Antibody Fv variants against the UPF0235 protein Nit79A3_2621

The target was UPF0235 protein Nit79A3_2621 from Pseudomonadota, or possibly one domain of it: MSWYRYDDANNLVLTLHIQTGAKNTEAAGLHGDALRIKLAAAPVEGKANAALLKFLAKHFDVPLSQVILRQGDKSRHKVIIIQQSGCGPDVLYSELQS

The starting binder was this antibody Fv: VH: QVQLQESGPGLVKPSETLSLTCTVSGFNIDGKLWHWVRQAPGKGLEWLGVIRPDGGSFYNTPFTSRLTISVDTSKNQFSLKLSSVTAADTAVYYCARSYKTAFDHWGQGTLVTVSS VL: EIVLTQSPDFQSVTPKEKVTITCRASQSVSNHLHWYQQKPDQSPKLLIKHASTLESGIPSRFSGSGSGTDFTLTINSLEAEDAATYYCQQMSNGIWTFGQGTKLEIK

Co-folded model of the target and the binder:
Amino acid sequence: MSWYRYDDANNLVLTLHIQTGAKNTEAAGLHGDALRIKLAAAPVEGKANAALLKFLAKHFDVPLSQVILRQGDKSRHKVIIIQQSGCGPDVLYSELQS
Amino acid sequence: QVQLQESGPGLVKPSETLSLTCTVSGFNIDGKLWHWVRQAPGKGLEWLGVIRPDGGSFYNTPFTSRLTISVDTSKNQFSLKLSSVTAADTAVYYCARSYKTAFDHWGQGTLVTVSS
Amino acid sequence: EIVLTQSPDFQSVTPKEKVTITCRASQSVSNHLHWYQQKPDQSPKLLIKHASTLESGIPSRFSGSGSGTDFTLTINSLEAEDAATYYCQQMSNGIWTFGQGTKLEIK
């Protein structure tokens, strides 16, 4: 299973593994079937989730309201829906953006 | 360096299927968004559809019944089939890659003429 | 569906002049608006991405501005090689669309 897929409504579905307390927010390879995200946020549930959704909205060029935390509100393993983005999952790889 | 090259027949008869292939070199096709765009002689650019990183496709509304876009990752190629063509489908066909919604790489284009 | 309307459709221009081309979207596209140059018998070439970011290798005489619905491409000192057709493009709701094009010719 890949860390990304598209659903029947053309939304991008991401499976992520979140590691808080980093200096900078960035993708950091795979963790099983999930993409590991190092997150520059305190390990406080609400603040971490908000920082993650904001990071994703910025990289996928969508309003924050189009980034939905589908599963994993209290877990490091999260399922996120990115609604109606024309960006592919490669926007999360810094070396692929250049 | 990423390069895209369209190939296929330059002449197609009305009511038949237009079929084109885009060969991608210098980069792996997997994980990116790949598009077909066309331009009728003397006219503007028209987006036809995209193949997504998971191999699924999404088409511009007027083409949903006639257009098929597919990918062959083993050949690093993606393709276009447009059925039931008419003279209105005569155009230069471009394949293209997008990144963050902009088309940053284009093939050179291939003219397809629909004529009896 | 979002319609992009460019102005003018055609402009005859003198070298060294400042040229502006506008693109109006029927609904907000935020900064998801990009500009392309297409010379005769050539593929389109990306000039400006995300309204105002100059693509690598594009001369600095090109600039872009705007957000939401009103966007402008500017060529500060036109050169003969800039004679081409210019297109704006957006993506919204999974659909990519182009403006109708603006043709620049040298007087």
């Amino acid at each position: 299973m890949s860390w990304y897929r598209y659903d029947d409504a053309n939304n991008l579905v991401l499976t992520l593994h979140i590691q808080t307390g980093a200096k900078n927010t960035e993708a950091a390879g795979l963790h099983g079937d999930a993409l590991r995200i190092k997150l520059a946020a305190a390990p406080v549930e609400g603040k971490a989730n908000a920082a993650l959704l904001k990071f994703l909205a910025k990289h996928f060029d969508v309003p924050l309201s189009q980034v939905i935390l589908r599963q994993g509100d209290k877990s490091r393993h999260k399922v996120i829906i990115i609604q109606q983005s024309g960006c592919g999952p490669d926007v999360l790889y810094s070396e692929l953006q250049s | 360096q990423v390069q895209l090259q369209e190939s296929g027949p330059g002449l197609v008869k009305p009511s038949e299927t237009l079929s084109l292939t885009c060969t991608v070199s210098g980069f792996n096709i997997d994980g990116k968004l790949w598009h077909w765009v066309r331009q009728a002689p003397g006219k503007g650019l028209e987006w036809l559809g995209v193949i997504r990183p998971d191999g699924g496709s999404f088409y511009n509304t007027p083409f949903t019944s006639r257009l098929t876009i597919s990918v062959d990752t083993s050949k690093n190629q993606f393709s276009l089939k447009l059925s039931s063509v008419t003279a209105a489908d005569t155009a230069v066909y471009y394949c293209a890659r997008s990144y963050k919604t902009a088309f940053d790489h284009w093939g050179q284009g291939t003219l397809v003429t629909v004529s009896s | 569906e979002i319609v992009l309307t460019q102005s003018p459709d055609f402009q005859s221009v003198t070298p060294k002049e400042k040229v502006t081309i506008t693109c109006r979207a029927s609904q907000s596209v935020s900064n998801h608006l990009h500009w392309y140059q297409q010379k005769p018998d050539q593929s389109p070439k990306l000039l400006i991405k995300h309204a105002s970011t100059l693509e690598s290798g594009i001369p600095s005489r090109f600039s872009g501005s705007g957000s939401g619905t009103d966007f402008t491409l500017t060529i500060n000192s036109l050169e003969a090689e800039d004679a081409a057709t210019y297109y704006c493009q957006q993506m919204s709701n999974g659909i990519w669309t182009f403006g109708q094009g603006t043709k620049l010719e040298i007087k």

The site centered on the target's S85 to G88 loop and the helical P89, D90 and V91, flanked by strand residues Y4, Y6 and N10 and loop residue D61. CDR-H1, CDR-H3 and CDR-L3 covered the center, CDR-H2 faced the strand residues, and CDR-L1 reached target D61. Numbering runs sequentially along each chain and follows no antibody scheme. All structures and outcomes here were computed, not measured.

The first candidate swapped G to R at heavy-chain position 31 and G to A at light-chain position 94. Bottom line on the pair: poorer predicted binding. Heavy-chain G31 had grazed target Y4, P89 and D90, and light-chain G94 had grazed target N10 and Q84. The variant had no reliable pose. Replacing glycine adds bulk and restricts the backbone, but neither swap could be blamed individually.

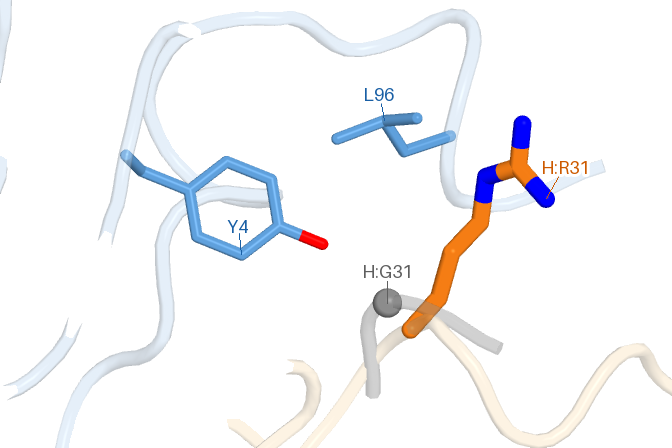
Heavy-chain G to R at position 31 near target Y4 and L96, with the old residue gray, the new one orange and the target's residues blue. Throughout, dashed lines are the polar contacts of just the one model drawn; the discussion ignores those that don't recur across predictions.

Carrying P to D at heavy-chain position 53, the binder was predicted to attach less firmly. This CDR-H2 proline had rested against target Y4, Y6 and P89, and the variant could not be placed with confidence. In this background, the aspartate may have offered too little in return for that nonpolar packing.

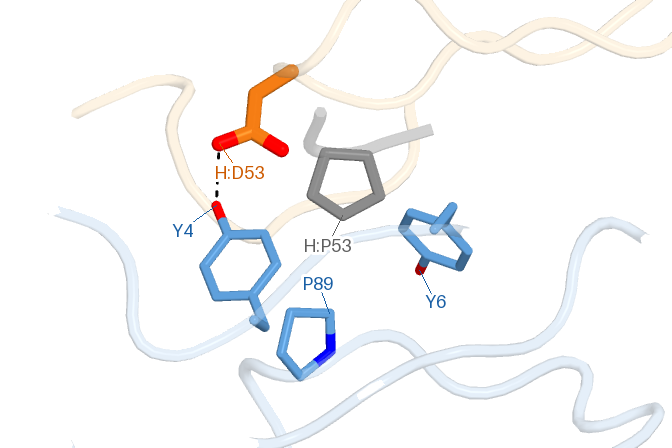
Heavy-chain P to D at position 53, with target Y4, Y6 and P89.

As a variant of the starting design, L to R at heavy-chain position 33 was a far weaker binder in the prediction. The CDR-H1 leucine had lain against target C87 and G88, and no dependable pose emerged with arginine. A long, charged side chain probably fitted poorly so close to the target's backbone.

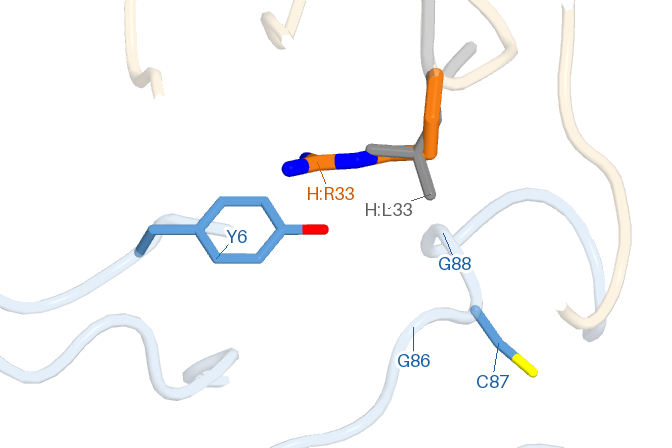
Heavy-chain L to R at position 33, overlaid on the earlier pose, with target Y6, G86, C87 and G88.

When M to Y was introduced at light-chain position 91, what we saw was tighter predicted binding. The CDR-L3 tyrosine kept methionine's packing against target S85 and G86 and added a hydrogen bond to the G86 backbone, which glycine leaves accessible. Elsewhere, heavy-chain D30 gained a hydrogen bond to target Y4, and the heavy-chain G31 backbone bonded to target Y4 and the D90 backbone. The benefit may therefore have come partly from the whole Fv seating better. This became the current lead.

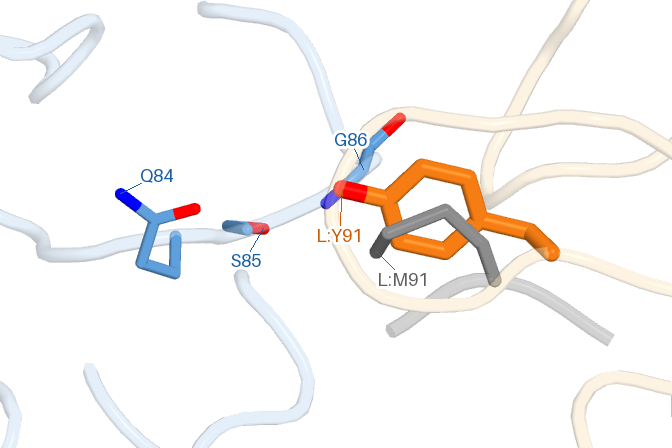
Light-chain M to Y at position 91, with target Q84, S85 and G86.

The next candidate combined heavy-chain L to R at position 33 and D to T at position 54 with light-chain Y to F at position 91. The bottom line was much poorer predicted binding, with no trustworthy pose. Heavy-chain L33 had packed against target G88, and heavy-chain D54 had bonded to the target Y6 backbone. Phenylalanine also lacks tyrosine's hydrogen-bonding hydroxyl, but the arginine, already damaging alone, could have explained the result.

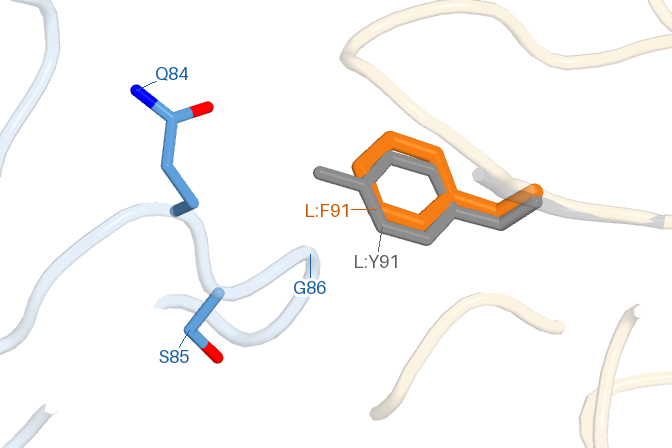
Light-chain Y to F at position 91, overlaid on the earlier pose, with target Q84, S85 and G86.

With heavy-chain D to E at position 30 and T to Q at position 101, plus light-chain Y to S at position 91, the binder was expected to attach far less firmly. Heavy-chain D30 had bonded to target Y4, while the other replaced residues had pressed against target G86. Lengthening one and shrinking the other may have spoiled that fit, though there was no reliable pose to check.

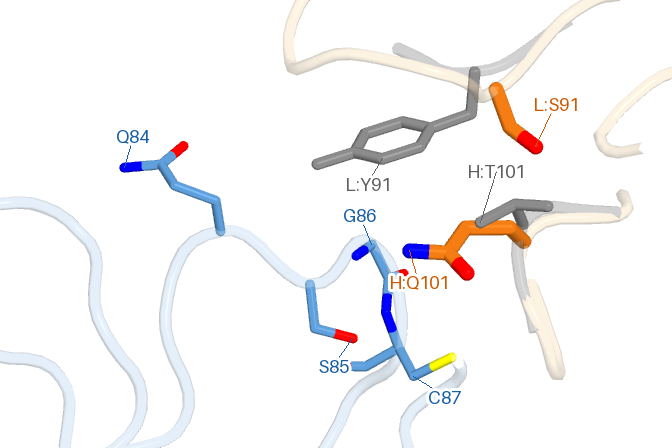
Heavy-chain T to Q at position 101 and light-chain Y to S at position 91, overlaid on the earlier pose, with target Q84 through C87.

As a variant of the current lead, heavy-chain N to S at position 28 with D to N at position 54 was a stronger predicted binder. Heavy-chain S28 brushed target S98, where asparagine had made no steady contact. Heavy-chain N54 only grazed target Y6, giving up aspartate's hydrogen bond, and some packing was lost at heavy-chain P53 and light-chain Y91. However, heavy-chain R52 and the heavy-chain G56 backbone gained hydrogen bonds with target N10, which may have outweighed the losses. Both swaps were carried forward.

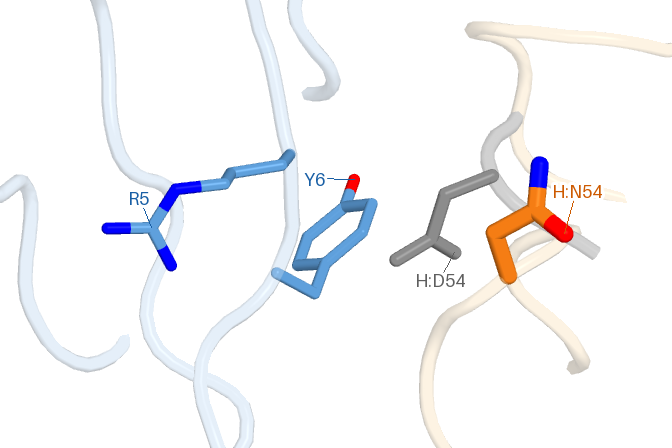
Heavy-chain D to N at position 54, with target R5 and Y6.

Introducing K to A at heavy-chain position 100 gave much looser modelled binding. The CDR-H3 lysine had packed against target C87 and V91, which alanine hardly reached, and contacts gained elsewhere did not compensate. Lysine has a long hydrocarbon stem beneath its charge, and that stem was probably what suited this nonpolar patch.

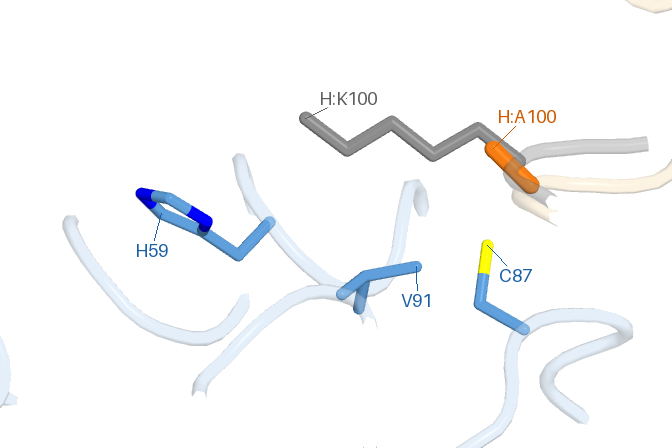
Heavy-chain K to A at position 100, with target H59, C87 and V91.

Bottom line on heavy-chain S to Y at position 28 with light-chain Y to H at position 91: improved predicted binding. Heavy-chain Y28 packed against target S98 and made a backbone-to-backbone hydrogen bond with it, and heavy-chain K32 also bonded to that residue's backbone. Light-chain H91 stayed against target G86 but lost tyrosine's hydrogen bond. A better hold on the target's C-terminus plausibly offset this and other losses, although neither swap was tested alone. The pair joined the current lead.

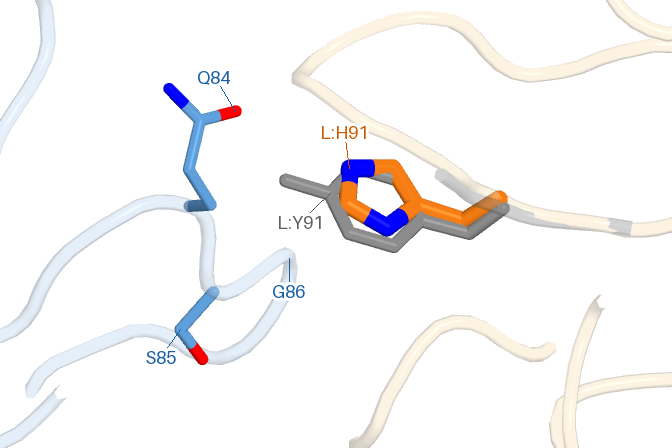
Light-chain Y to H at position 91, the old binder overlaid on the new pose, with target Q84, S85 and G86.

Carrying heavy-chain P to I at position 53 and G to V at position 55, the binder was predicted to hold far less firmly. The proline had packed against target Y4, Y6 and P89, and the glycine had skimmed target Y6. No convincing pose remained. These beta-branched replacements may have distorted the CDR-H2 turn.

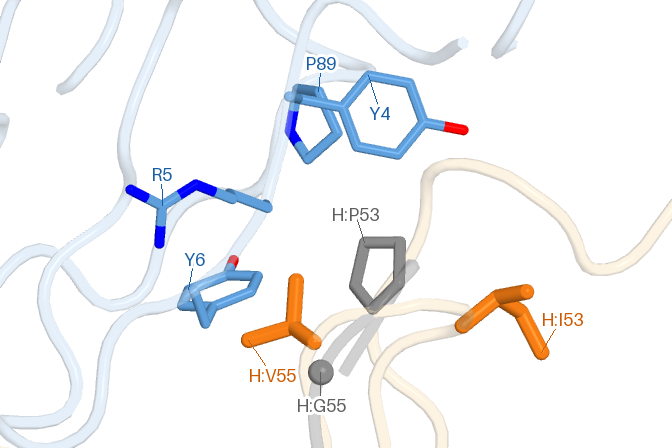
Heavy-chain P to I at position 53 and G to V at position 55, overlaid on the earlier pose, with target Y4, R5, Y6 and P89.

The candidate with heavy-chain Y to G at position 99 and light-chain G to H at position 94 was a far weaker predicted binder than the current lead. Heavy-chain Y99 had covered target D90 and V91 and hydrogen-bonded to target Q97, while light-chain G94 had made only glancing contact. The new pose was uncertain. Losing the ring seemed the likelier cause, but the histidine could not be cleared.

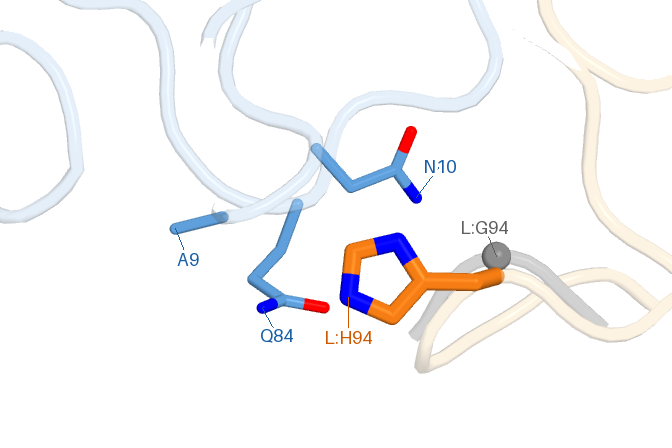
Light-chain G to H at position 94, overlaid on the earlier pose, with target A9, N10 and Q84.

When the heavy chain took K to T at position 32, R to L at position 97 and Y to N at position 99, we saw much looser computed binding. Heavy-chain K32 had bonded to the backbone of target L96 and S98, and heavy-chain R97 had formed a salt bridge with target D90. No reliable pose emerged. Removing both positive charges and the tyrosine ring probably stripped away much of the grip on the target's C-terminal stretch.

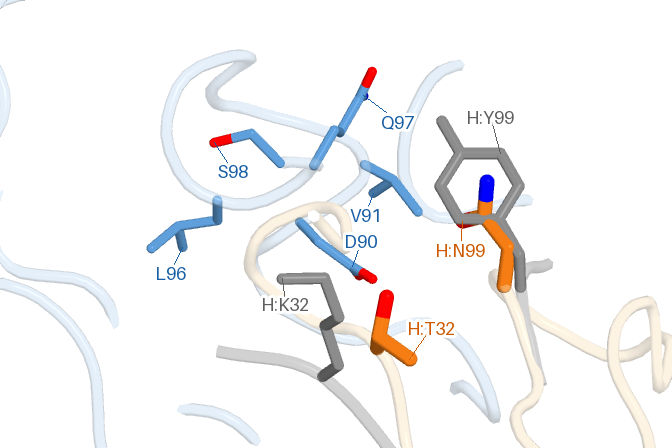
Heavy-chain K to T at position 32 and Y to N at position 99, overlaid on the earlier pose, with target D90, V91, L96, Q97 and S98.

Next came heavy-chain R to M at position 52, P to M at position 53 and Y to H at position 99. Bottom line: much poorer predicted binding, and an unresolved pose. Heavy-chain R52 had lain against target Y6 and hydrogen-bonded to target N10, a bond methionine's side chain could not donate. The proline and tyrosine contacts were at stake too, so no single swap could be blamed.

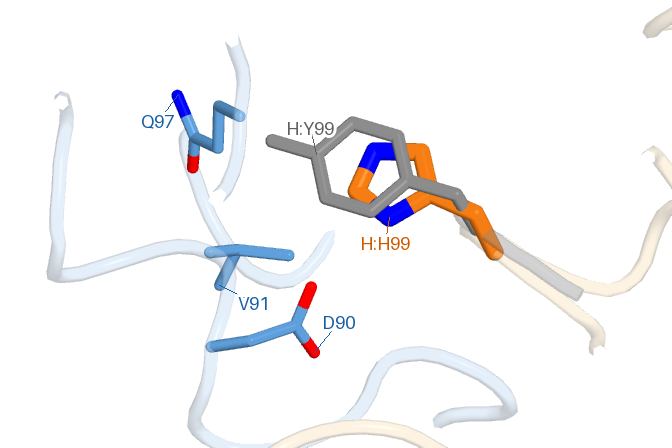
Heavy-chain Y to H at position 99, with target D90, V91 and Q97.

Carrying heavy-chain P to D at position 53 and F to S at position 58, plus light-chain G to Q at position 94, the binder was predicted to attach more firmly. Heavy-chain D53 traded proline's broader packing for contact and a hydrogen bond with target Y4. Heavy-chain position 58 only brushed target N10, before and after. Light-chain Q94 reached where glycine had hardly touched, bonding to the target N10 backbone and packing against target Q84. Heavy-chain G31 regained its backbone bonds, while heavy-chain R52 and N54 lost hydrogen bonds. Since the same aspartate had hurt the starting design, either its effect depended on context or its partners outweighed it. All three swaps entered the current lead.

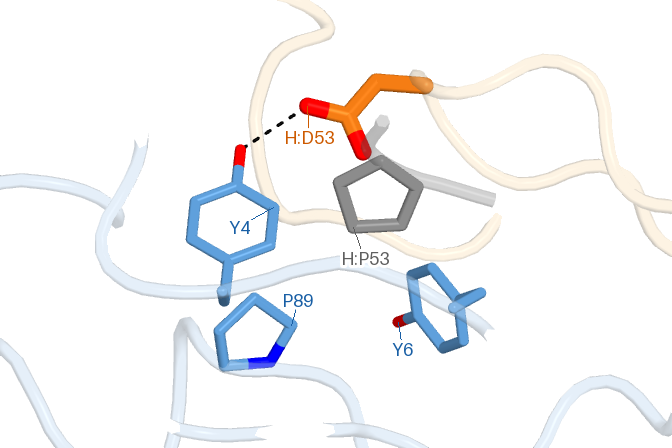
Heavy-chain P to D at position 53, with target Y4, Y6 and P89.

As a variant of the current lead, H to T at light-chain position 91 was predicted to bind about equally well. Histidine had rested on target G86, whereas threonine made no lasting contact. Light-chain W96 also left target G86, while heavy-chain L33 picked up target G88. By now the interface apparently depended little on this ring. The current lead kept histidine.

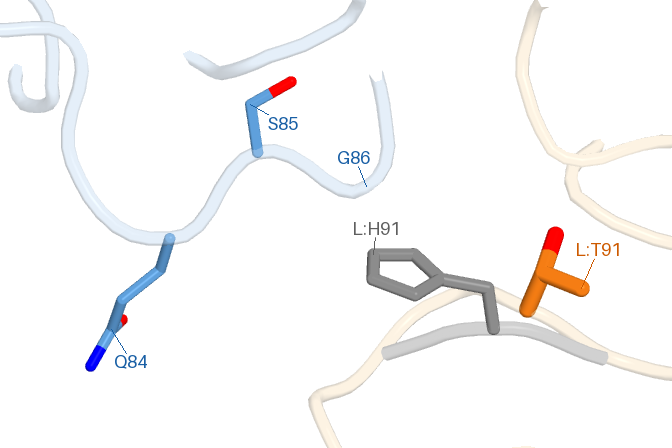
Light-chain H to T at position 91, with target Q84, S85 and G86.

Introducing heavy-chain L to F at position 33 and light-chain N to P at position 31 gave much looser predicted binding. Phenylalanine spread over target G86, C87 and G88, where leucine had met C87, and proline lost asparagine's faint contact with target D61. Meanwhile, target D90 lost its interactions with heavy-chain G31, K32 and R97. The ring may have wedged those partners apart, though the proline could also have contributed.

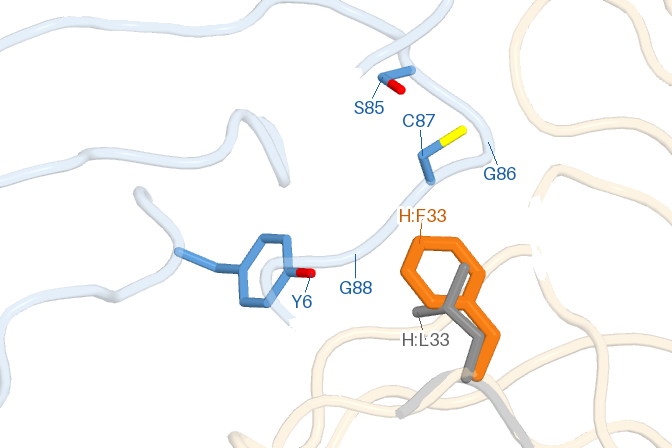
Heavy-chain L to F at position 33, with target Y6 and S85 through G88.

Bottom line on heavy-chain G to L at position 31, K to N at position 32 and G to V at position 56: much poorer predicted binding. Heavy-chain G31 had bonded to target Y4 and D90, heavy-chain K32 had bonded to target L96 and S98, and heavy-chain G56 had grazed target N10. Without a dependable pose, crowding at the glycines and asparagine's shorter reach remained only plausible explanations.

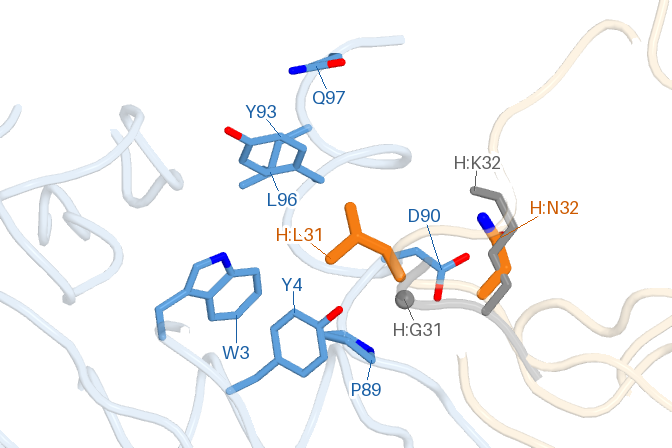
Heavy-chain G to L at position 31 and K to N at position 32, with target residues including Y4, D90, L96 and Q97.

With heavy-chain G to Y at position 31 and S to I at position 58, the binder was expected to attach far less firmly. The tyrosine packed against target W3, Y4, P89 and D90, but glycine's backbone hydrogen bonds vanished. The isoleucine pressed on target N10, which serine had only brushed. Heavy-chain Y28 and K32 also lost their bonds to target S98 and L96, respectively. Added bulk probably displaced CDR-H1, although the swaps were not separated.

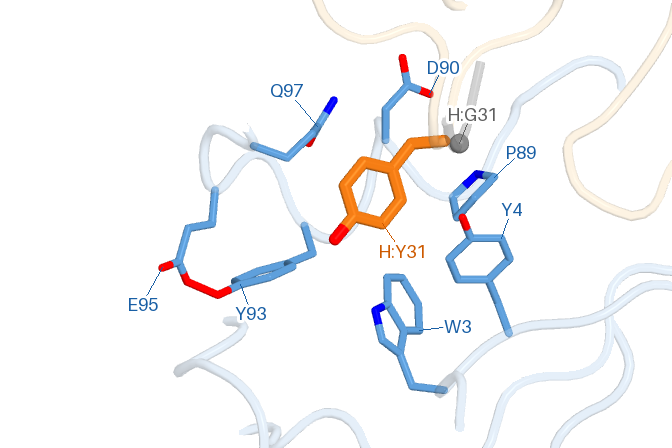
Heavy-chain G to Y at position 31, with target residues including W3, Y4, P89 and D90.

The best design overall differed from the start by heavy-chain Y28, D53, N54 and S58 and light-chain H91 and Q94. It was predicted to bind far better than the start, with a confidently modelled interface.

Its sequence was: VH: QVQLQESGPGLVKPSETLSLTCTVSGFYIDGKLWHWVRQAPGKGLEWLGVIRDNGGSSYNTPFTSRLTISVDTSKNQFSLKLSSVTAADTAVYYCARSYKTAFDHWGQGTLVTVSS VL: EIVLTQSPDFQSVTPKEKVTITCRASQSVSNHLHWYQQKPDQSPKLLIKHASTLESGIPSRFSGSGSGTDFTLTINSLEAEDAATYYCQQHSNQIWTFGQGTKLEIK

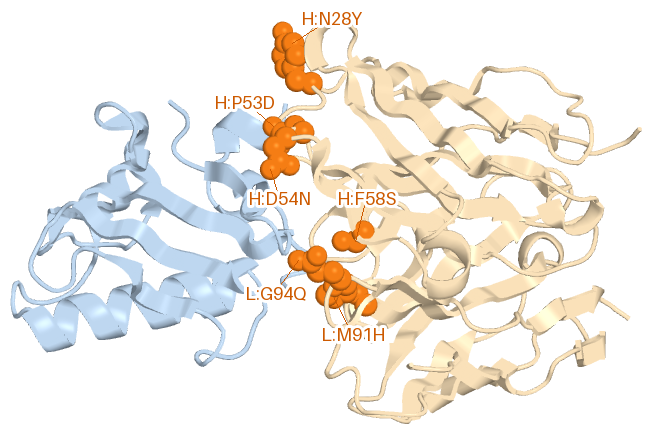
The whole final complex, with the target pale blue, the binder pale orange and side chains that differ from the start as orange spheres.

Taken together, the predictions favored a close grip on the target from G86 to S98. The clearest evidence, from single swaps, supported a medium-sized nonpolar residue at heavy-chain position 33 and a long stem at heavy-chain position 100, both against target C87. Combined swaps and contacts suggested keeping heavy-chain G31 for close backbone approach, heavy-chain Y28 and K32 for the target's C-terminus, and positive heavy-chain R97 and aromatic Y99 around target D90.

At the edges, the favored design offered hydrogen-bonding side chains to target Y4, N10 and D61 through heavy-chain D53, light-chain Q94 and light-chain H32, though the aspartate appeared in a better design only alongside other swaps. Heavy-chain R52 and N54 covered target Y6, and light-chain H91 and W96 covered target G86, with threonine tolerated in place of H91. The predictions disfavored candidates that added bulk at heavy-chain positions 31 or 33 or shortened the CDR-H3 contact residues, and extra packing did not pay when it came at the cost of the polar bonds around target D90.